# Mutating a nanobody against a YgiT-type zinc finger protein

The surface covered by this nanobody, on the YgiT-type zinc finger protein of *Caldalkalibacillus thermarum*, had two main parts: a cysteine-bearing loop and the exposed edge of a nearby strand. All structures and changes in binding described here were predicted by computation, and none was observed experimentally.

Target sequence: MFELKANLFFGGSTAELIRQAVQAYKDRVKEEDCPHCGRKMKIDFFEEVIYTNVGDQRVEILVTNIPKHVCHPCERMVENLKLMVAIEEEVDRVIRACLKNREPFPKQIDFLDLIGMGKADLVPTQ

Starting nanobody: QVQLVESGGGVVQPGRSLRLSCAASGSTSGIQLTGWYRQAPGKQRELVASISSDGSTTNYADSVKGRFTISRDNSKNTMYLQMNSLKPEDTAVYYCYAEVLLGYTPRYPIVTIYWGQGTQVTVSS

In silico complex, binder last:
């Protein structure tokens, strides 16, 4: 299947086929019960500053629109540590690409752009 | 870093009992709440029961109240879920969890959740 589709649509590039398939995947952030009260949590969007060092320089990147579960009755925000690690790794990848291409570092990255979705796609209204 | 290991799952007939255990290791001093979620095939995870780290506060899903009891033994960093009067609708993978306080925003405490690998409970005739 991969070889046939790669040659038919992408000039033999299985990497491009996989990239397009990942871009086409859309889904919603799943509802979760609050670990404290058991009520369904809401999704709010947050910003995080990601720090990295490039040689002697400290580089700061603001990552916006990160979805997180919040329980309003309990006033708790639940951090997804695995997602935050993945975001840091993606920021590092962006920085390395900028260095390779001799381009300036972005000051801000929108998480929704990284996954190719809008807020309404992740969190349905109501 | 917190590691959680569940045990005690199995296949039992309706009306019988099981006791689940969850042993915690690693950086356990930050744990504020522990408990179980469960997930049946094709359904979202749901909270089953929780207990505060000092044992003073418990919470139960309505579907298990009066049948399930959560407890803990702090000397062993282990918590237990006693499941009595089991029903077919209790069939699920049961995940132990631990909630750890990371810090605060001006509005909210920030927590994270560590999960065990899960243990299967099947209630079937």
């Amino acid at each position: 299947m991969f070889e046939l589709k790669a040659n038919l649509f992408f000039g033999g590039s299985t990497a491009e086929l996989i990239r397009q398939a990942v871009q086409a995947y859309k889904d919603r952030v799943k509802e979760e019960d609050c670990p404290h009260c058991g009520r369904k949590m809401k999704i709010d969007f947050f910003e995080e500053v990601i720090y990295t060092n490039v040689g002697d320089q400290r580089v700061e990147i603001l990552v916006t629109n990160i979805p997180k579960h919040v329980c309003h009755p309990c006033e708790r925000m639940v951090e997804n540590l695995k997602l935050m690690v993945a975001i840091e790794e993606e920021v590092d990848r962006v920085i390395r690409a900028c260095l390779k291409n001799r381009e300036p570092f972005p000051k801000q990255i929108d998480f929704l752009d990284l996954i190719g979705m809008g807020k309404a796609d992740l969190v349905p209204t109501q | 870093q917190v590691q959680l290991v569940e045990s005690g799952g199995g296949v039992v007939q309706p009306g019988r009992s099981l006791r689940l255990s969850c042993a915690a290791s690693g950086s356990t001093s930050g744990i504020q709440l522990t408990g179980w979620y469960r997930q049946a095939p094709g359904k979202q995870r749901e909270l089953v029961a929780s207990i505060s780290s000092d044992g003073s506060t418990t919470n139960y899903a309505d579907s298990v109240k009066g049948r399930f009891t959560i407890s803990r033994d702090n000397s062993k960093n282990t918590m237990y879920l006693q499941m009595n009067s089991l029903k077919p609708e209790d069939t699920a993978v049961y995940y132990c969890y631990a909630e750890v306080l990371l810090g605060y925003t001006p509005r909210y405490p920030i927590v994270t959740i560590y999960w065990g690998q899960g243990t299967q409970v099947t209630v079937s005739s």

Residues are numbered sequentially along each chain, without an antibody numbering scheme. The target's loop, around Asp33, Pro35 and His36, met the nanobody's framework and residues from its three complementarity-determining regions (CDRs). The target's strand, from Glu75 to Val78, ran alongside CDR3, which also reached the target's Glu79 and Leu81.

All mutations were in the nanobody. Each mutant was made from, and compared with, the best design so far, called the parent. Mutations were carried forward only when a mutant replaced the parent.

## 1. Leucine 33 to tyrosine

With leucine 33 changed to tyrosine, the nanobody was expected to be a much weaker binder. This CDR1 leucine had rested against the target's Pro35 and His36, whereas the mutant could not be placed reliably on the target. The larger, rigid ring probably needed more room than the loop allowed.

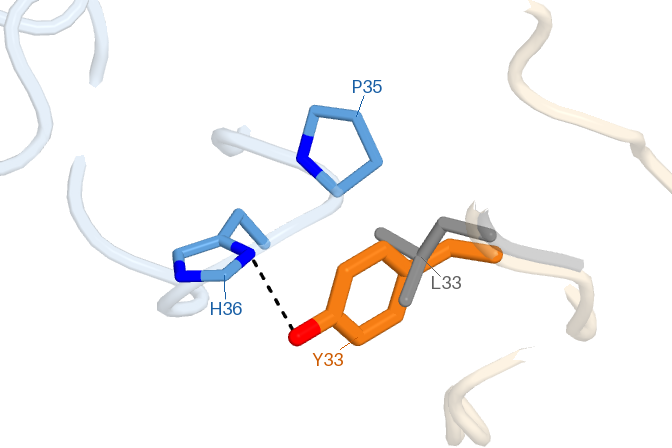
Leucine 33 to tyrosine, with the old side chain in gray, the new one in orange and the target's Pro35 and His36 in blue. Dashes in these pictures mark polar contacts in a single prediction; the text counts only contacts that most of the models share.

## 2. Tyrosine 108 to glutamate

Changing tyrosine 108 to glutamate left predicted binding about the same. The CDR3 tyrosine had lain across the target's Val70, Glu75, Arg76 and Met77 and hydrogen-bonded to its His72. Glutamate touched only Glu75, suggesting that the ring's broad contact contributed less than its size implied.

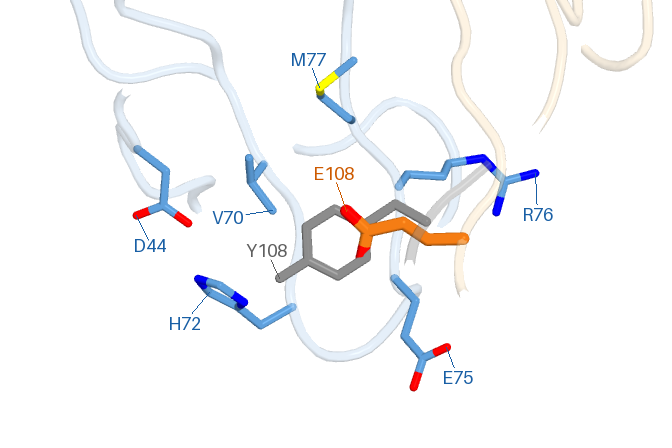
Tyrosine 108 to glutamate, near the target's Val70, His72, Glu75, Arg76 and Met77.

## 3. Valine 111 to proline

The valine 111 to proline mutant was expected to be a far weaker binder. In the parent, this CDR3 residue formed backbone hydrogen bonds with the target's Met77 and Glu79, while its side chain met the target's Val78. No dependable complex emerged for the mutant. Proline has no amide hydrogen to donate and restricts the backbone, so it probably disrupted the strand pairing.

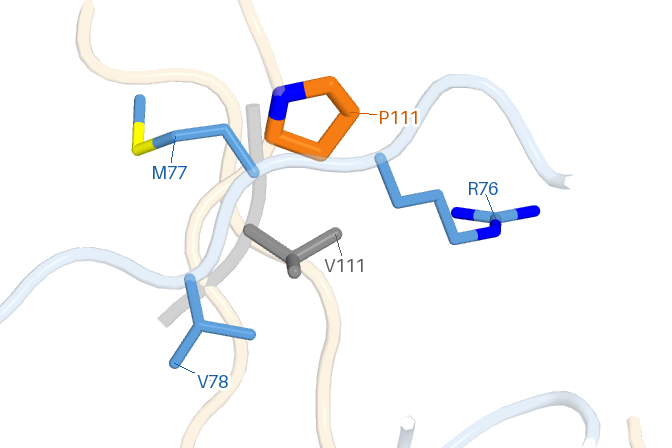
Valine 111 to proline, beside the target's Arg76, Met77 and Val78.

## 4. Serine 29 to alanine and valine 111 to threonine

Together, serine 29 to alanine and valine 111 to threonine gave an expected binding strength close to the parent's. Position 29, in CDR1, made no lasting target contact in either form. Thr111 kept the backbone bonds to the target's Met77 and Glu79 but lost the contact with Val78. Elsewhere, the nanobody's Glu99 settled against the target's Pro35 and Arg76, while its Leu33 left that proline.

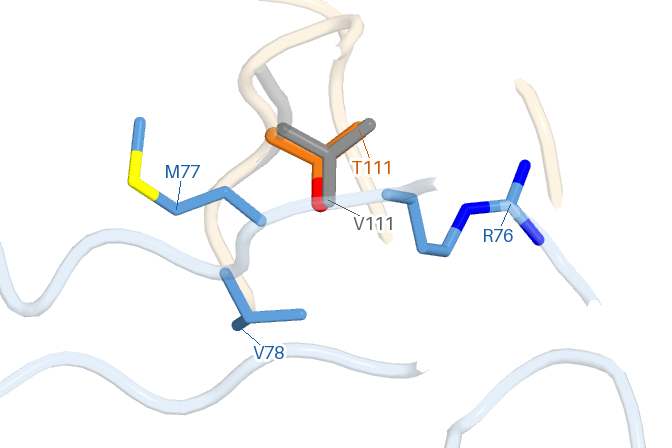
Valine 111 to threonine, with the target's Arg76, Met77 and Val78.

## 5. Tyrosine 97 to glutamine

A much weaker binder was expected when tyrosine 97 was changed to glutamine. At the base of CDR3, the tyrosine had pressed against the target's Pro35 and hydrogen-bonded to its backbone. The mutant had no well-defined binding position, so the cause was uncertain, but a flexible polar side chain may have been a poor neighbor for the nonpolar proline ring.

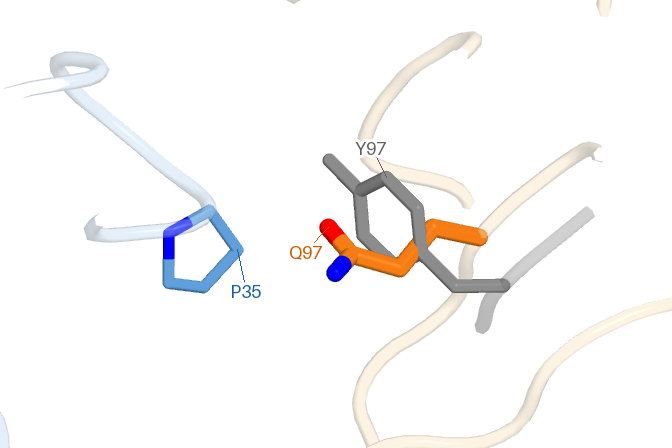
Tyrosine 97 to glutamine, next to the target's Pro35.

## 6. Tyrosine 108 to tryptophan

The tyrosine 108 to tryptophan mutant was expected to bind about as well as the parent. The larger ring lay against the target's His72, Glu75 and Arg76, giving up the hydrogen bond to His72 and the contacts with Val70 and Met77. Since glutamate had also been tolerated, this position appeared permissive.

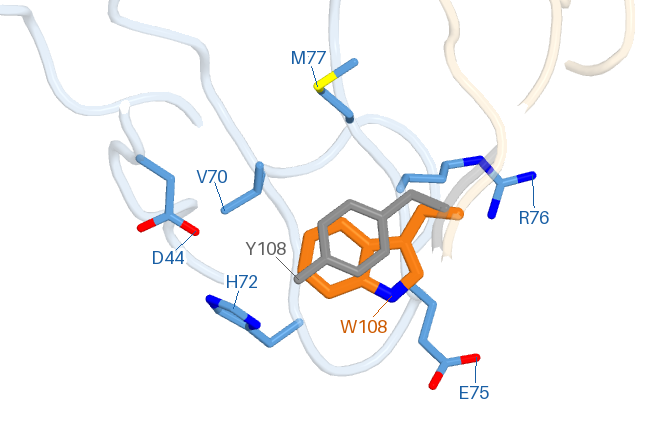
Tyrosine 108 to tryptophan, among the target's Val70, His72, Glu75, Arg76 and Met77.

## 7. Glutamate 99 to glycine and tyrosine 114 to arginine

Combining glutamate 99 to glycine with tyrosine 114 to arginine, both in CDR3, made predicted binding far weaker. Glu99 had formed a salt bridge with the target's Arg76, while Tyr114 had only grazed the target's Leu81. The mutant found no reliable placement. Loss of the charge pair was a plausible cause, but the two mutations could not be separated.

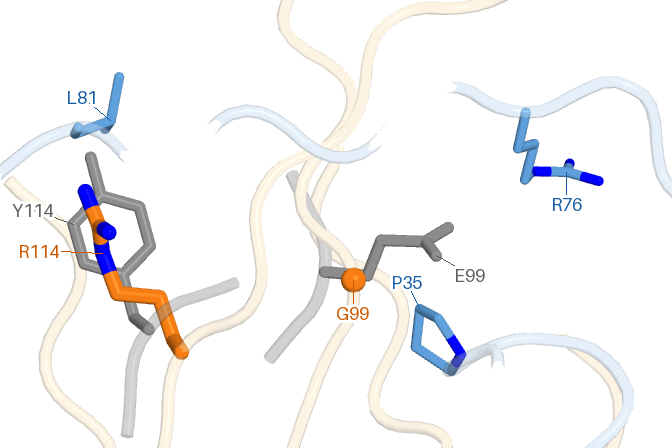
Glutamate 99 to glycine and tyrosine 114 to arginine, with the target's Pro35, Arg76 and Leu81.

## 8. Tyrosine 97 to lysine and isoleucine 113 to valine

The mutant carrying tyrosine 97 to lysine and isoleucine 113 to valine was expected to be a much weaker binder. Both original CDR3 residues had touched the target's Pro35, and Ile113 had also reached the target's Val78, bridging loop and strand. The mutant's complex was poorly defined. Either the new charge or the shorter hydrophobic side chain might have disturbed this junction.

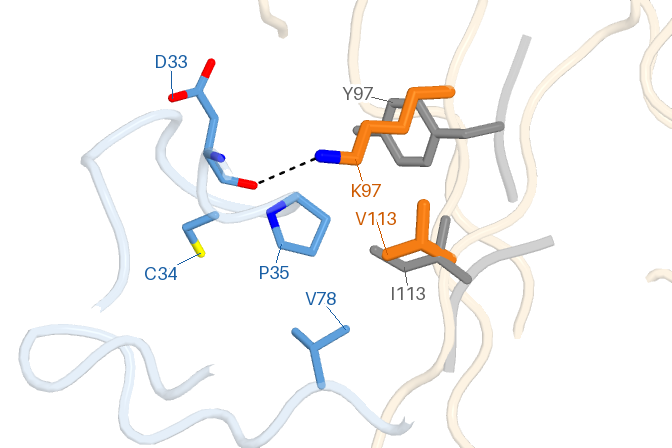
Tyrosine 97 to lysine and isoleucine 113 to valine, near the target's Asp33, Cys34, Pro35 and Val78.

## 9. Leucine 33 to valine and isoleucine 110 to valine

With leucine 33 changed to valine and isoleucine 110 to valine, the nanobody was expected to be a stronger binder, and it became the parent. Val33 still touched the target's His36 but no longer Pro35, and Val110, in CDR3, preserved the contact with the target's Met77.

The nanobody's Glu99 gained contact with the target's Pro35 and a hydrogen bond to His36, and its Pro109 met the target's Arg76. Its framework Leu47 lost contact with the target's Pro35 and Gly38. Smaller side chains may have let their neighbors fit better, although neither mutation could be credited alone.

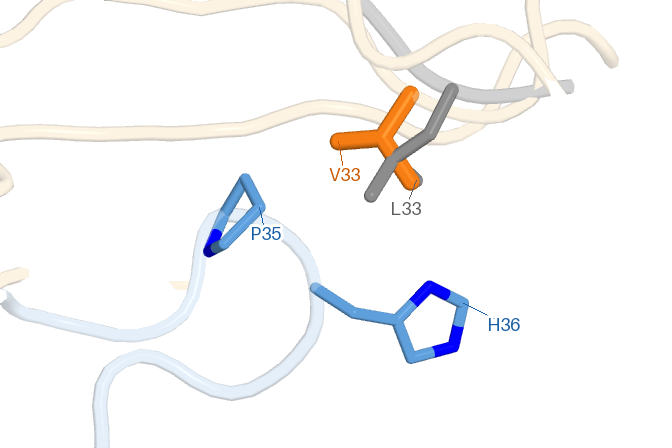
Leucine 33 to valine, beside the target's Pro35 and His36.

## 10. Serine 50 to isoleucine

Mutating serine 50 to isoleucine was expected to produce a far weaker binder. The small CDR2 serine had just brushed the target's Pro35 and His36, and with isoleucine no convincing complex was obtained. A lightly contacting residue can still occupy a tight space, and the branched side chain may have crowded the loop.

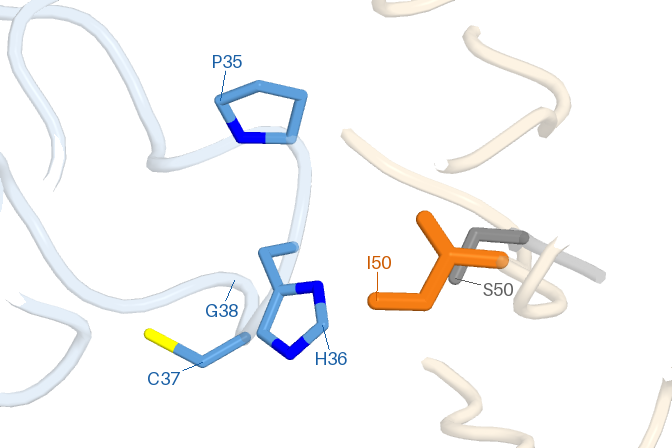
Serine 50 to isoleucine, near the target's Pro35, His36, Cys37 and Gly38.

## 11. Tyrosine 97 to lysine

On its own, tyrosine 97 to lysine made expected binding much weaker. It removed the ring and hydroxyl that had engaged the target's Pro35, and the nanobody's position became uncertain. In this parent, lysine was therefore damaging without any change at position 113. Like glutamine, it may have put a long polar side chain in unsuitable surroundings.

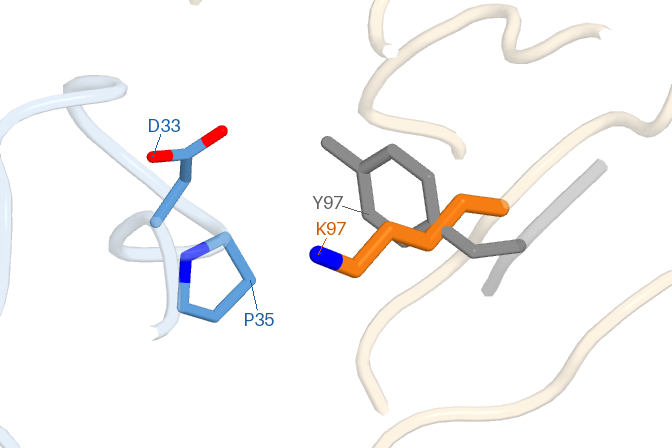
Tyrosine 97 to lysine, with the target's Asp33 and Pro35.

## 12. Tyrosine 97 to threonine and tyrosine 114 to phenylalanine

Little change in binding was expected from tyrosine 97 to threonine combined with tyrosine 114 to phenylalanine. Neither new residue touched the target consistently, so Tyr97's hold on the target's Pro35 and Tyr114's slight contact with the target's Leu81 were gone.

However, the nanobody's Val33 and Leu47 now met Pro35, and its Ser50 hydrogen-bonded to that proline's backbone, although its Glu99 lost contact there. This rearrangement may have compensated. Tyrosine 97 was thus replaceable, at least by a short side chain in this combination.

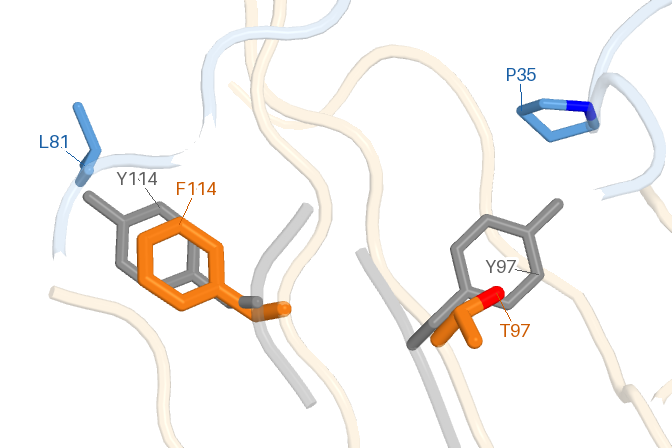
Tyrosine 97 to threonine and tyrosine 114 to phenylalanine, with the target's Pro35 and Leu81.

## 13. Serine 50 to aspartate

The serine 50 to aspartate mutant was expected to be a much weaker binder. Serine had sat at the edge of the target's Pro35 and His36, but the mutant lacked a trustworthy binding position. A carboxylate is costly to bury and cannot donate a hydrogen bond. Taken with the isoleucine result, this suggested a site suited to a small, neutral residue.

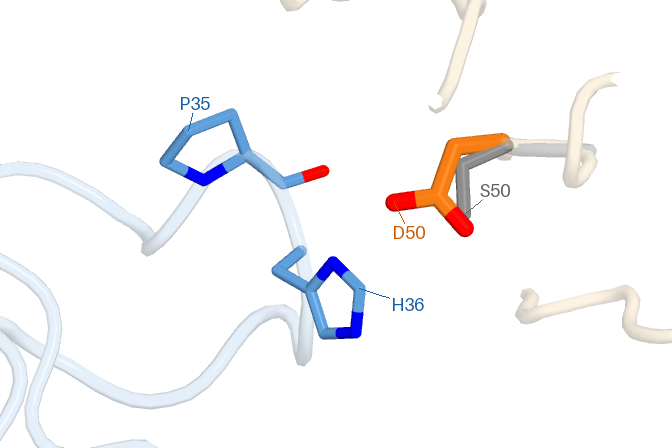
Serine 50 to aspartate, with the mutant superimposed on the parent's pose beside the target's Pro35 and His36.

## 14. Valine 111 to threonine

Made alone, valine 111 to threonine was expected to leave binding essentially unchanged. The backbone bonds to the target's Met77 and Glu79 survived, while the contact with its Val78 disappeared, as did that between the nanobody's Pro109 and the target's Arg76. Threonine shares valine's strand-favoring branched shape, and the contrast with proline implied that the backbone mattered most here.

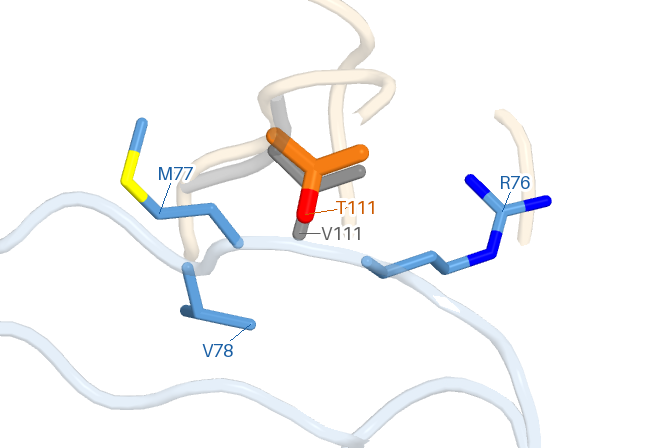
Valine 111 to threonine, alongside the target's Arg76, Met77 and Val78.

## 15. Threonine 112 to serine

A far weaker binder was expected from changing threonine 112 to serine. This CDR3 threonine had hydrogen-bonded to the backbone of the target's Glu79 and leaned against its Leu81. Although serine retained a hydroxyl, the mutant could not be positioned with confidence. Threonine's methyl group may have supplied nonpolar contact while holding the hydroxyl in place.

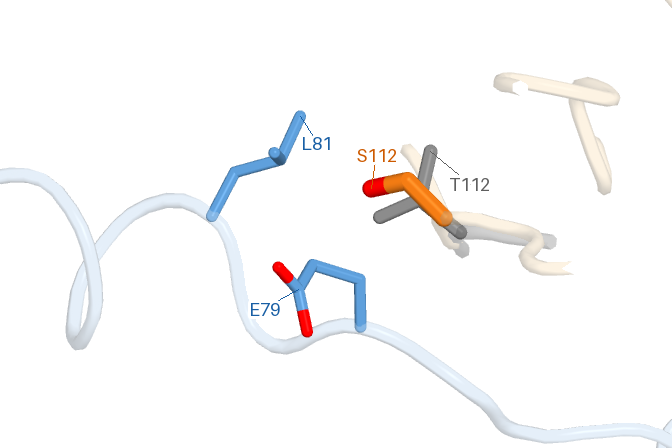
Threonine 112 to serine, near the target's Glu79 and Leu81.

## 16. Proline 109 to lysine

The proline 109 to lysine mutant was expected to be a stronger binder and replaced the parent. This CDR3 proline had touched the target's Arg76 and paired with the backbone of its Met77. Lysine kept these interactions and added a backbone hydrogen bond with the target's Glu75. Its amide hydrogen, which proline lacks, probably extended the strand pairing enough to outweigh having a positive charge near Arg76.

Elsewhere, the nanobody's Leu47, Glu99 and Tyr108 gained packing against the target's Gly38, Arg76 and His72, respectively. The target's His36 lost its contact with the nanobody's Val33 and its hydrogen bond with Glu99.

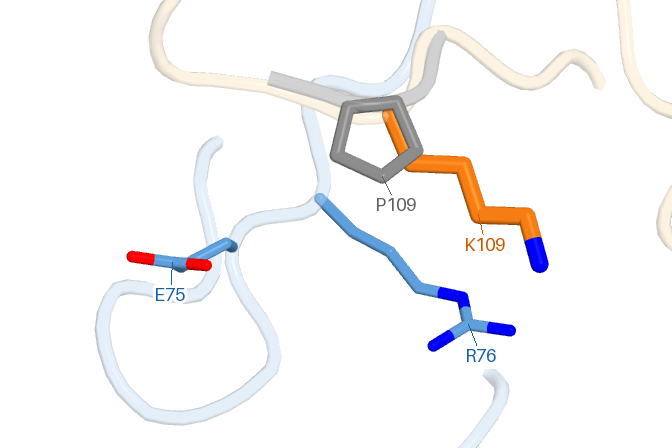
Proline 109 to lysine, beside the target's Glu75 and Arg76.

## 17. Arginine 107 to glutamate and threonine 112 to serine

Pairing arginine 107 to glutamate with threonine 112 to serine made expected binding much weaker, and the nanobody sat differently on the target. Arg107, in CDR3, had skimmed the target's His72 and Glu75, whereas Glu107 paired with the backbone of the target's Leu81. Ser112 left the target's Glu79 and Leu81 and only just reached its Glu75 and Arg76. The serine mutation had been damaging alone in the previous parent, so the effect of the charge reversal remained unclear.

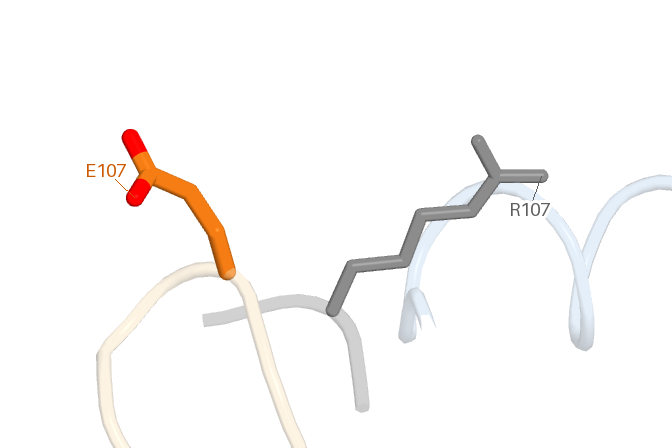
Arginine 107 to glutamate, with the parent superimposed on the new pose and no target residue close enough to be drawn.

## 18. Tyrosine 114 to leucine

After tyrosine 114 was changed to leucine, the nanobody was expected to be a comparable binder, and the parent was retained. Tyrosine had made only marginal contact with the target's Leu81, and leucine made none that persisted, consistent with a peripheral position.

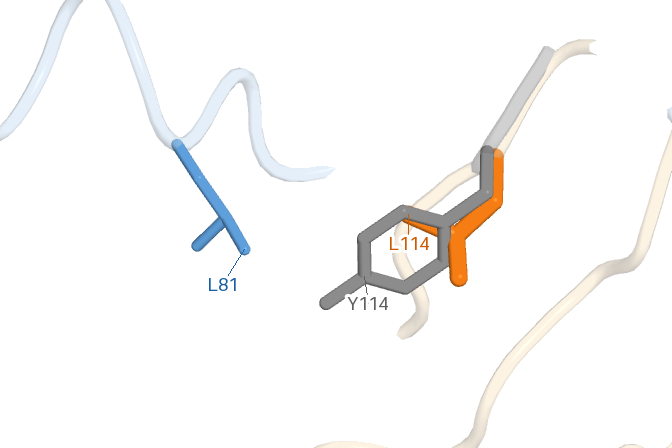
Tyrosine 114 to leucine, near the target's Leu81.

## The resulting design and the target's preferences

The best design was mutant 16, which carried leucine 33 to valine, proline 109 to lysine and isoleucine 110 to valine. It was expected to be a much stronger binder than the starting nanobody, and its interface was modelled with confidence.

Final nanobody: QVQLVESGGGVVQPGRSLRLSCAASGSTSGIQVTGWYRQAPGKQRELVASISSDGSTTNYADSVKGRFTISRDNSKNTMYLQMNSLKPEDTAVYYCYAEVLLGYTPRYKVVTIYWGQGTQVTVSS

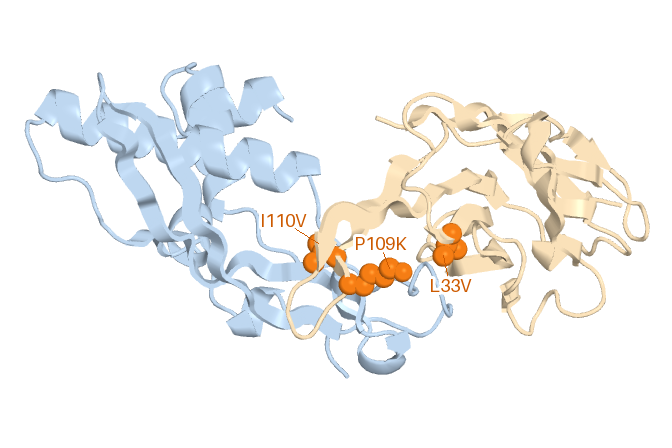
The whole final complex, with the target in pale blue, the nanobody in pale orange and the side chains that differ from the start as orange spheres.

Along the target's strand, the predictions favored a CDR3 backbone free to pair with the target's Glu75, Met77 and Glu79, which meant avoiding proline at nanobody positions 109 and 111. They favored lysine at 109, valine or threonine at 111, and threonine over serine at 112. The nanobody's hydrophobic Val110 and Ile113 covered the target's Met77 and Val78, and its acidic Glu99 paired with the target's Arg76, although none of these three positions was varied alone. Nanobody positions 108 and 114 tolerated some variety without predicted gain.

Around the target's loop, the predictions favored compact nanobody residues: valine at 33, where tyrosine fared badly, and serine at 50, where isoleucine and aspartate did. At 97 they favored tyrosine over glutamine or lysine, with threonine tolerated alongside Phe114. The nanobody's Tyr37, Arg45, Leu47 and Asn59 also held this loop but were never mutated. Overall, the predictions favored a binder that paired with the exposed strand and enclosed the target's Pro35 and His36 without adding bulk or charge beside them.